Designing a minibinder against a DUF4162 domain-containing protein

The surface that the binder covers is made largely of β-strands, with backbone groups available for hydrogen bonding, many hydrophobic side chains and a scattering of charges. It belongs to a DUF4162 domain-containing protein from Lactobacillales, possibly a single domain of it, and the binder has 86 residues. Every structure and binding outcome here is computed, not measured.

Target sequence: MIAALASKADLYIFDEPTSGLDPLMEAVFQEEVERLKKEGKAILLSSHILSEVERLCDKIAIIRAGEIVEYGTLEEMRHLTRYEFKVETTTPPLGLQMVEAVHDLKVNGNKAVFQADSDKIQDILQALSDYTVVKLDSTPQTLEELFMHHYAQENASR

Starting binder: QRHILGRGGLFVFVAVSSEPLRRLSRSRDPDASLPVSVQTRSSRRPRFVRIPASRIGPVDEDDDDDEFRALLRVARIARARVARSQ

Co-folded model of the target and the binder:
Amino acid sequence: MIAALASKADLYIFDEPTSGLDPLMEAVFQEEVERLKKEGKAILLSSHILSEVERLCDKIAIIRAGEIVEYGTLEEMRHLTRYEFKVETTTPPLGLQMVEAVHDLKVNGNKAVFQADSDKIQDILQALSDYTVVKLDSTPQTLEELFMHHYAQENASR
Amino acid sequence: QRHILGRGGLFVFVAVSSEPLRRLSRSRDPDASLPVSVQTRSSRRPRFVRIPASRIGPVDEDDDDDEFRALLRVARIARARVARSQ
């Protein structure tokens, strides 16, 4: 792999390059991509693995059916991501209904599930401070979930 | 309907650097070509091809989407050439 990538190309195309590789080989590949970046090479990498994208990539495009749905830096994409929160409190957290940052709230007794934008997590923590929290789980979007979020927003704006 | 990541039409891809594409767009040499390395899921061994600048077409450097579409176009051409050379 390293010797073959030492060949002088200006553009490197990798199609799901670490799918099915063990962690050692994933690390070797990532080091090679970083070397190519330092050499000023163009790199087109397809991946659905967020940690790989976060480590290696300057710009991201989401493609659906051959069309670019979204394009930008990873930081720009993160402003569009959501976290799903699952919380359990000692009293029903009904006050979350009044919190602007809370979306798709579902309350069942002392448990609630909701979503919030990644730049609103501090607002969520402040809102939860009114309750005695027994359990709190948060799950960030996967790259596939980010695409589905864009699809749902586009349909809603029609 | 090009699939980079697989079936279903859901993709994430990443372009890591635009410098070589910018250098190519500055060259107006009709004999200029872009050396491309292709590595696919079915073959971990890189394959190398050269894509003539004439096959890439004009690229608007002021339009980030156009640069990205040019990369995709080059990728499609390069993969096709690698497949035919075997």
């Amino acid at each position: 792999m390293i010797a073959a990538l030492a060949s002088k190309a200006d553009l490197y195309i990798f199609d799901e390059p670490t799918s099915g590789l063990d962690p050692l080989m994933e690390a070797v590949f990532q080091e090679e991509v970083e070397r190519l970046k330092k050499e000023g090479k163009a790199i087109l990498l397809s991946s659905h693995i967020l940690s790989e994208v976060e480590r290696l990539c300057d710009k991201i495009a989401i493609i659906r059916a051959g069309e670019i749905v979204e394009y930008g830096t990873l930081e720009e994409m993160r402003h569009l991501t959501r976290y799903e929160f699952k919380v359990e409190t000692t009293t029903p957290p009904l006050g979350l209904q009044m919190v602007e940052a809370v979306h798709d709230l579902k309350v069942n007794g002392n448990k609630a599930v909701f979503q919030a934008d990644s730049d609103k997590i501090q607002d969520i923590l402040q809102a939860l401070s009114d309750y005695t929290v027994v359990k709190l789980d948060s799950t960030p979007q996967t790259l596939e979930e980010l695409f589905m979020h864009h699809y749902a927003q586009e349909n809603a704006s029609r | 309907q090009r699939h980079i990541l697989g079936r279903g039409g859901l993709f994430v891809f990443v372009a890591v650097s635009s410098e070589p594409l910018r250098r190519l767009s500055r060259s107006r040499d009709p004999d200029a070509s872009l050396p491309v390395s292709v590595q696919t899921r079915s073959s971990r061994r890189p394959r190398f091809v050269r894509i003539p600048a004439s096959r890439i077409g004009p690229v608007d450097e002021d339009d980030d989407d156009d640069e990205f579409r040019a990369l995709l176009r080059v990728a499609r051409i390069a993969r096709a050439r690698v497949a035919r050379s075997q």

At the start, the binder's first strand, around residues 11 to 15, hydrogen-bonds to target L45 and S47 and to target K59, A61 and I63. Its second strand pairs with target L11 to D15. Its second helix lies against target L11, I13, I63, I68 and Y71, with salt bridges from binder D64 to target K59 and binder R79 to target D15. Substitutions always name binder residues. Each trial is compared with the reference, the best design so far, which is initially the starting binder.

Trial 1. Compared with the reference, the binder carrying T40S/F48V/L71F shows no change in predicted affinity. The larger F71 keeps target L11 and also reaches A42 and L44, while the smaller V48 gives up target A9. Position 40 only grazes target D15 either way. A gain and a loss may cancel, or neither may matter much.

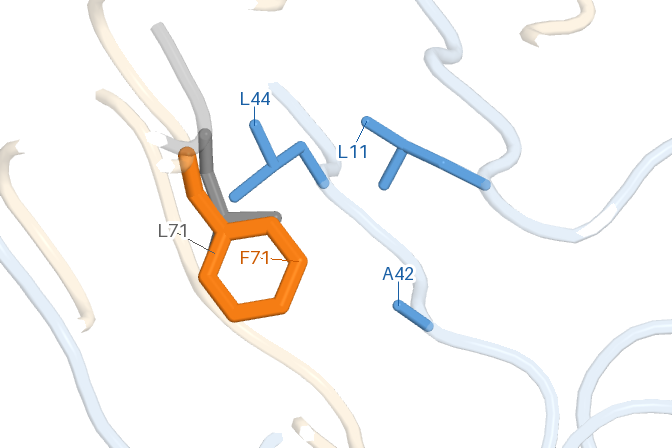
L71F near target L11, A42 and L44, with the old side chain gray, the new one orange and target residues blue. Throughout, dashed lines are the polar contacts of just the one model drawn; the text goes by what most predictions agree on, which may be fewer bonds.

Trial 2. L5M/F13I/R76L is predicted to leave the binder about as potent at binding as the reference. Binder F13 rests against target L44, S46 and I63 and bonds to the backbone of A61, whereas I13 meets target V53, I60 and F147, another hydrophobic patch. Binder F68 loses target A61 and I68. Positions 5 and 76 make no lasting contact.

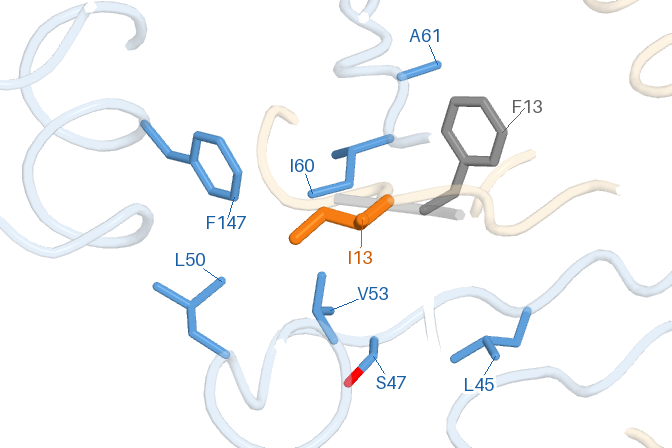
F13I with target V53, I60, A61 and F147.

Trial 3. For the L5Q/L10M/F68Y variant, computed affinity stays level. Y68 keeps target Y71 but exchanges A61 and I68 for K59, a more polar neighbor that may suit its hydroxyl. M10 loses only faint contacts, and position 5 stays clear of the target.

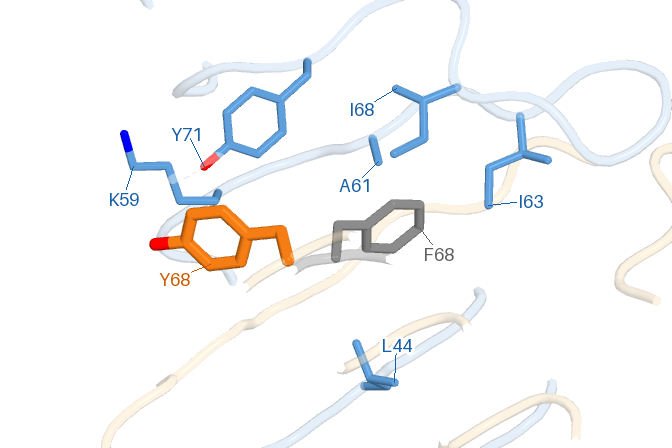
F68Y among target K59, A61, I68 and Y71.

Trial 4. Were the binder to take on F13R/S17G/P20D/V74K, the predicted result would be a large loss of binding. The variant has no reliable placement on the target, so only the old contacts can guide us. Binder F13 and V74 lie against hydrophobic residues, including target L44 and L11 respectively, and binder P20 sits beside the acidic target D10. Burying positive charges and bringing two acids together could both be costly, but the substitutions cannot be separated.

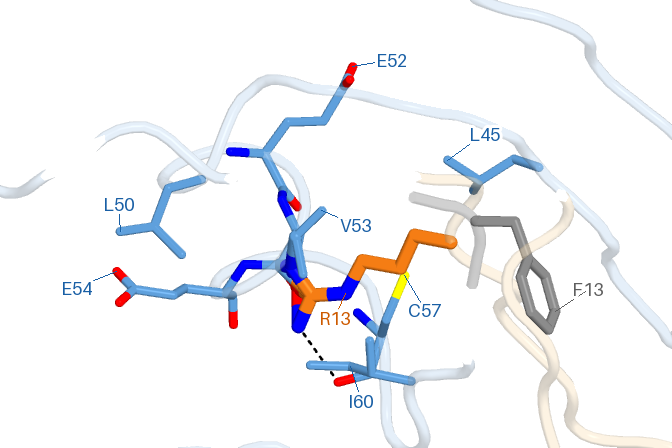
F13R with target L45, V53, C57 and I60.

Trial 5. I4G/V12I/L72H/A78L appears detrimental to predicted binding. G4 loses target S46, and H72 sets a polar ring against target I63. I12 adds contact with target V53 and F147. L78 settles against target I13, but binder A75 loses that residue and the salt bridge from binder R79 to target D15 disappears. The second helix may be seated less well, though no single substitution can be blamed.

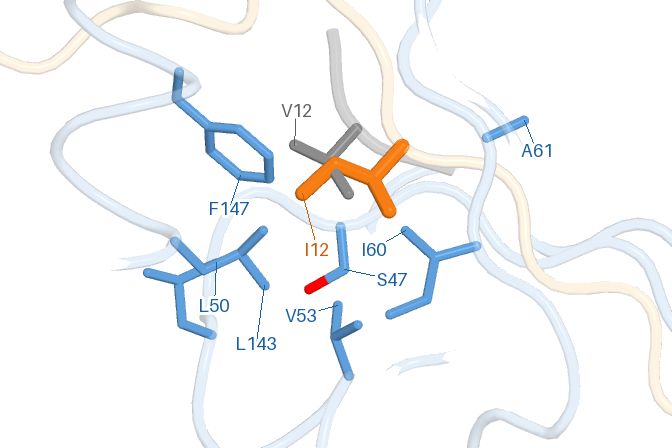
V12I near target S47, V53 and F147.

Trial 6. If F11L/S37Q/R41K is made, binding is expected to be comparable. Q37 retains the backbone hydrogen bonds to target L11 and I13, and K41 retains the one to target D15. Such bonds use main-chain atoms and can survive a change of side chain. L11 in the binder loses the bond that F11 makes to target I63, at no evident cost.

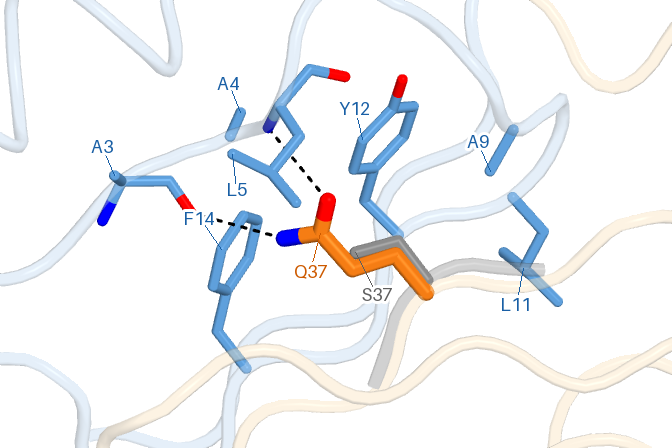
S37Q beside target L11, Y12 and F14.

Trial 7. Against the reference, the binder carrying Q1R/F11Q/V14A/V36I shows essentially the same predicted affinity. Q11 still bonds to the backbone of target I63. A14 keeps target L45 and C57 but no longer reaches K59, I36 covers target L11 and I13 as valine does, and R1 finds target H48. The strand pairing survives, which probably explains the level result.

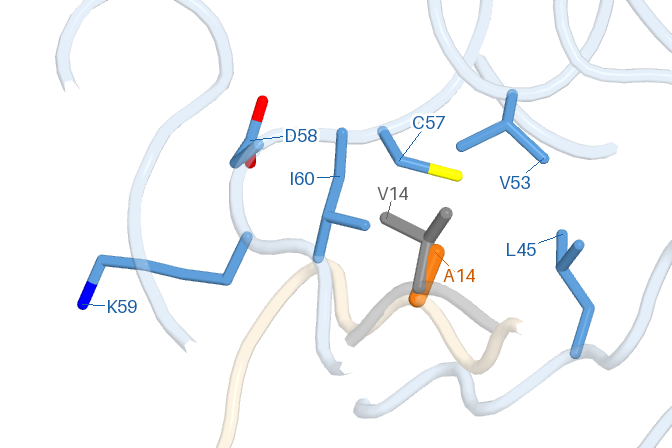
V14A with target L45, C57 and K59.

Trial 8. P35W/R41K/R69V should leave the binder equally potent in the prediction. Despite its bulk, W35 preserves the backbone bonds to target D10 and L11 and the contact with A9. K41 behaves like the arginine, and position 69 merely brushes target I68. Binder L34 loses target L11 without an apparent penalty.

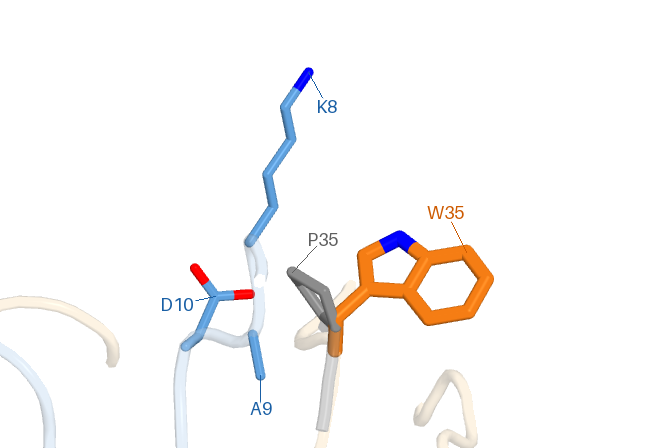
P35W next to target K8, A9 and D10.

Trial 9. For the L5V/G9Q/R23Y/F48R variant, modelled affinity holds steady. Q9 reaches target Y151, where glycine only skims I63 to A65. R48 trades the contact with target A9 for a hydrogen bond to the backbone of K8, so this position seems not to require an aromatic ring. Positions 5 and 23 remain off the interface.

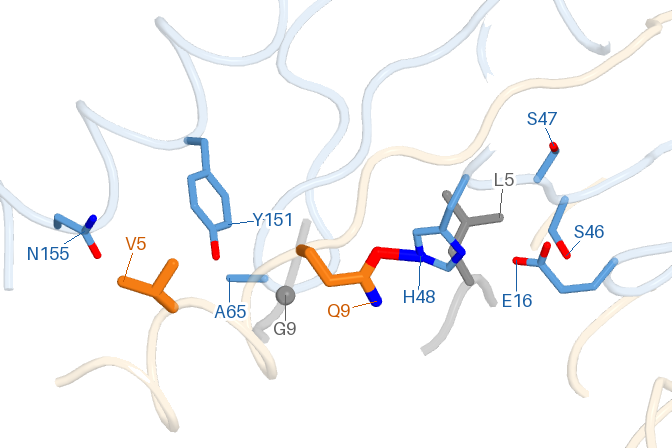
G9Q and L5V with target H48, A65 and Y151.

Trial 10. With I4V/L34M/V38N/F48Y, the binder would suffer a large loss of predicted binding. No dependable complex emerges. In the reference, binder I4 touches target S46, L34 touches target D10 and L11, and F48 touches target A9, while V38 hardly meets target I13. These modest contacts do not explain the collapse. Asparagine favors strands much less than valine does, so V38N might unsettle the second strand, but that is conjecture.

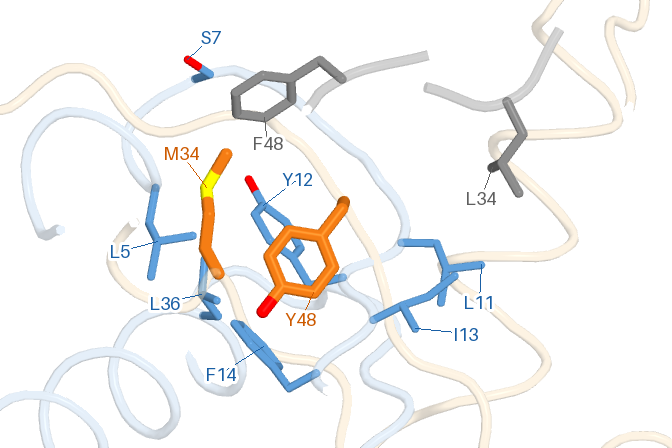
F48Y and L34M, with the variant laid onto the earlier design's pose, near target L5, L11, Y12 and F14.

Trial 11. I4P/F11Y/V16L appears inconsequential for predicted binding. P4 leaves target S46, Y11 loses the backbone bond to target I63, and L16 exchanges target K37 and I43 for K59. These contacts seem dispensable here, and losing S46 is unlikely by itself to explain trial 5.

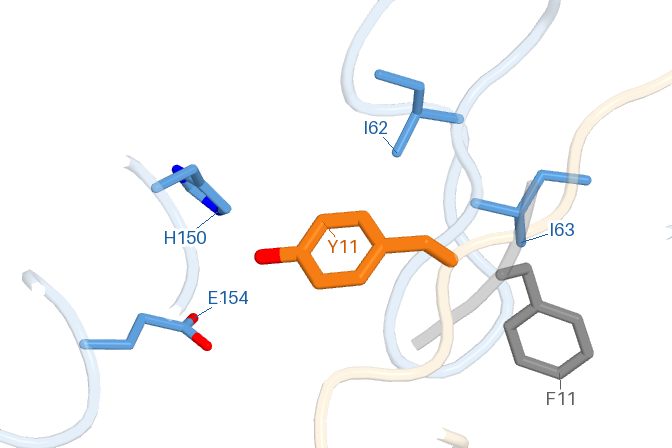
F11Y near target I62 and I63.

Trial 12. If L10F/F11L/R23H is made, predicted binding is likely to be similar. F10 meets target F147 and gains a hydrogen bond from its backbone to target H48, while binder L11 again makes only glancing contacts in place of the bond to target I63. H23 stays away from the target. The aromatic pairing looks reasonable but brings no net benefit in this combination.

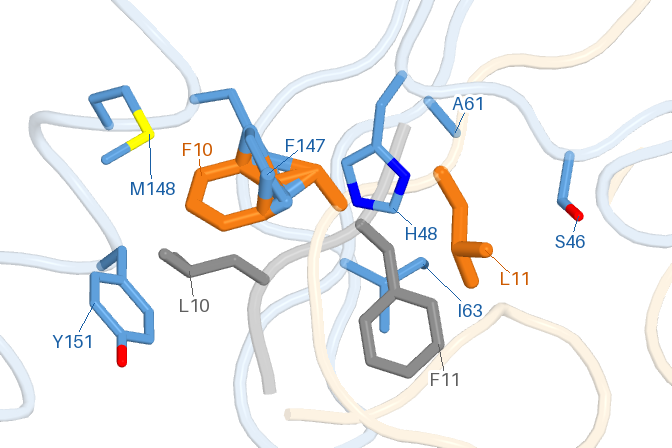
L10F and F11L with target H48, I63 and F147.

Trial 13. In comparison with the reference, the binder carrying F13H/S37G/L71F shows no shift in computed affinity. H13 leaves the phenylalanine's partners for target L45, S47, V53 and C57, hydrogen-bonding to the backbones of L45 and S47. Position 13 can thus accept some polarity, perhaps because histidine can stay uncharged and satisfy its polar atoms. G37 loses target Y12 but keeps the strand pairing, and F71 adds target A42.

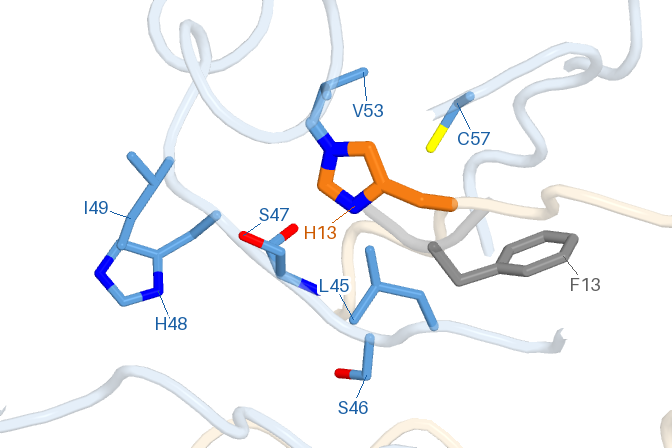
F13H among target L45, S47, V53 and C57.

Trial 14. L10I/V12I/P46L is expected to leave binding potency unchanged. The first strand appears to shift: I12 now bonds to target A61 and lies against L44 and I63, while binder F11 takes over the bond to target S47. I10 makes only light contact. L46 adds target I2 and F14, but binder R41 loses target D15 and E16. Since V12I is tolerated here, it is unlikely to be the sole cause of the loss in trial 5.

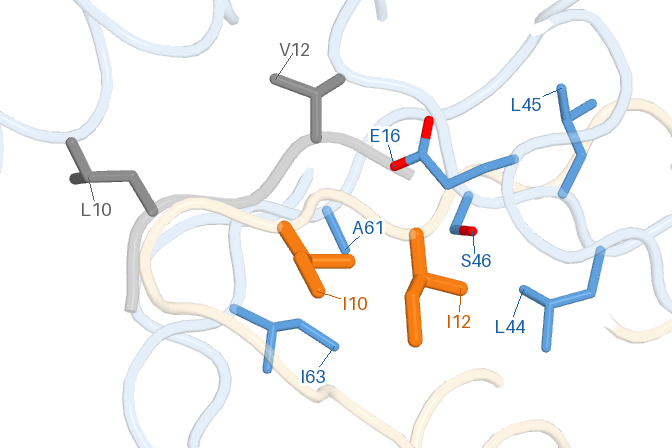
V12I and L10I, with the old binder laid onto the new pose, near target L44, S46, A61 and I63.

Trial 15. For the F11W/R23K/D65L/V74T variant, predicted affinity rises. Binder D65 scarcely meets target Y71, whereas L65 lies against both I68 and Y71, giving these residues a hydrophobic partner in place of a charge. W11 rests its broad ring on target S46, where F11 offers a backbone bond to I63. T74 keeps target L11, K23 makes no steady contact, and binder F68 gains target L44. The added packing at 11 and 65 is a plausible cause, though neither is tested alone. All four substitutions are carried forward as the new reference.

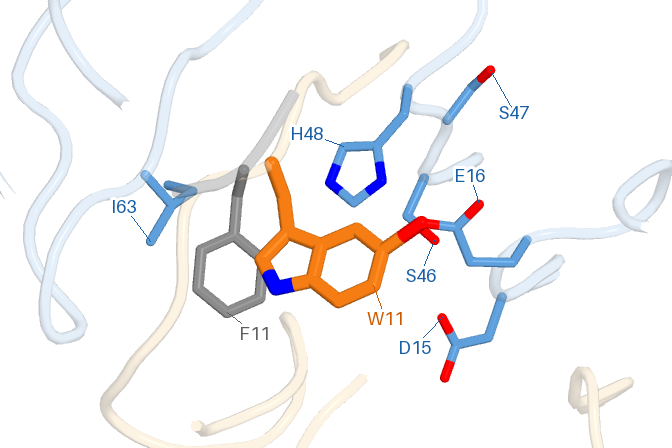
F11W with target E16, S46, S47, H48 and I63.

Trial 16. Were the binder to adopt V14A/A15W/V16N, the result would be an improvement in predicted binding. In the current reference, binder A15 hardly engages the target. W15 spreads across target L44, K59, I60 and A61 and bonds to the backbone of K59, apparently filling room that alanine leaves empty. N16 stays beside target K37 and uses its amide to bond to the backbones of K41 and I43, which a valine side chain cannot do. A14 keeps its bond to target L45 and touches V53 instead of C57.

Further along the chain, binder L5, G6 and L10 gain target L50, H48 and R64 respectively, while binder L65 loses target I68. V14A is part of a neutral set in trial 7, which points tentatively to W15 and N16, but the credit belongs to the group. All three join the reference.

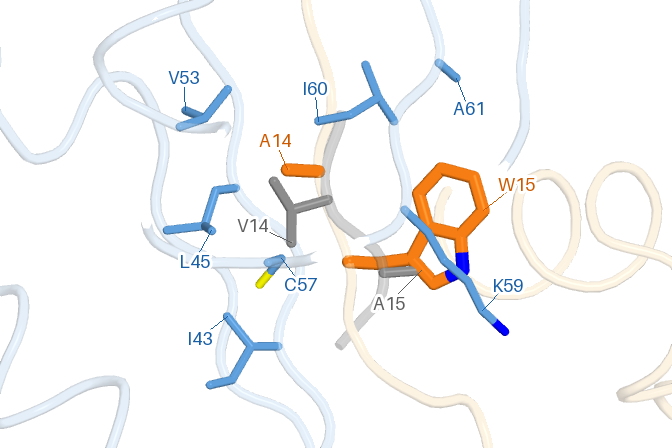
V14A and A15W with target L45, V53, K59, I60 and A61.

Trial 17. L10R/R44Y/A78N appears neutral for predicted binding. R10 keeps the bond to target H48 and the contact with Y151, and trades R64 for M148; its long aliphatic stem may stand in for leucine. Y44 and N78 replace residues with little contact. Binder L5 and G6 lose their recent contacts, while binder V38 and T40 gain target I13 and D15. The reference stays as it is.

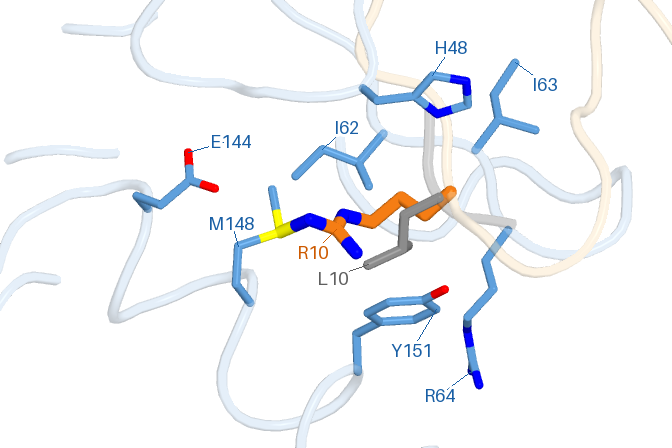
L10R near target H48, R64, M148 and Y151.

Trial 18. If L34F/Q39M/F48Q/L71Q is made, binding is predicted to be far poorer. F34 loses target L11, Q48 loses target A9, and Q71 brings a polar amide near the hydrophobic target L11, A42, I43 and L44. M39 preserves the backbone bonds to target I13 and D15. Binder L5, G6 and L10 also lose target L50, H48 and R64. Similar losses at binder 5, 6, 34 and 48 are tolerated in other trials, so the contacts explain the drop only partly. Disturbed hydrophobic packing around target L11 is one possibility.

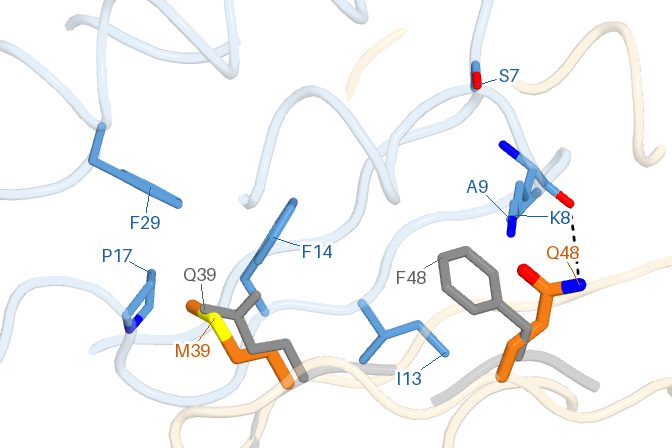
Q39M and F48Q with target K8, A9, I13, F14 and P17.

The best design is the one from trial 16, carrying F11W/V14A/A15W/V16N/R23K/D65L/V74T. It is predicted to bind far better than the starting binder, and its interface is modelled with confidence.

Final binder: QRHILGRGGLWVFAWNSSEPLRKLSRSRDPDASLPVSVQTRSSRRPRFVRIPASRIGPVDEDDDLDEFRALLRTARIARARVARSQ

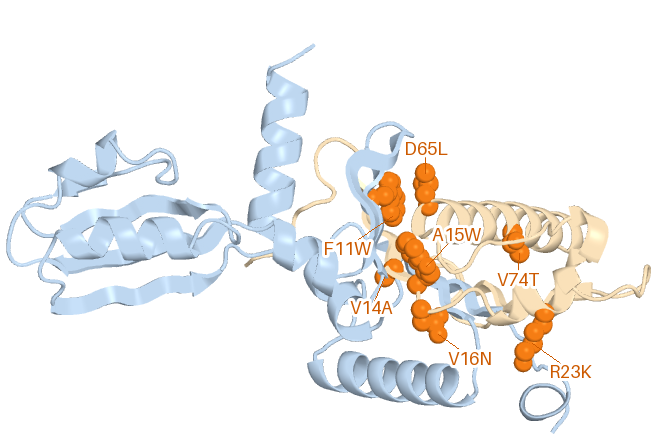
The whole final complex, with the target pale blue, the binder pale orange and side chains that differ from the start as orange spheres.

The predictions favor a binder that pairs backbone to backbone with this target. Binder positions 11 to 15 bond to target L45, S47, K59, A61 and I63, and positions 35, 37, 39 and 41 bond along target D10 to D15. Positions 35, 37 and 41 tolerate side-chain changes while those bonds persist.

On that framework, the predictions favor tryptophan at binder 11 near target S46 and at 15 over target L44 and K59 to A61. They also favor a small residue at 14, a hydrogen-bonding amide at 16, and a hydrophobic residue at 65 against target Y71, although these preferences come from grouped substitutions. The best design keeps hydrophobic side chains at binder 12, 13, 34, 36 and 68, and salt bridges from binder D64 and E67 to target K59 and from binder R79 to target D15.

The changes to avoid, each suspected only from a combination, are positive charges at binder 13 and 74, an acid at 20 beside target D10, polar replacements for V38, L71 and L72, and replacement of L34, which is altered in two of the largest predicted losses.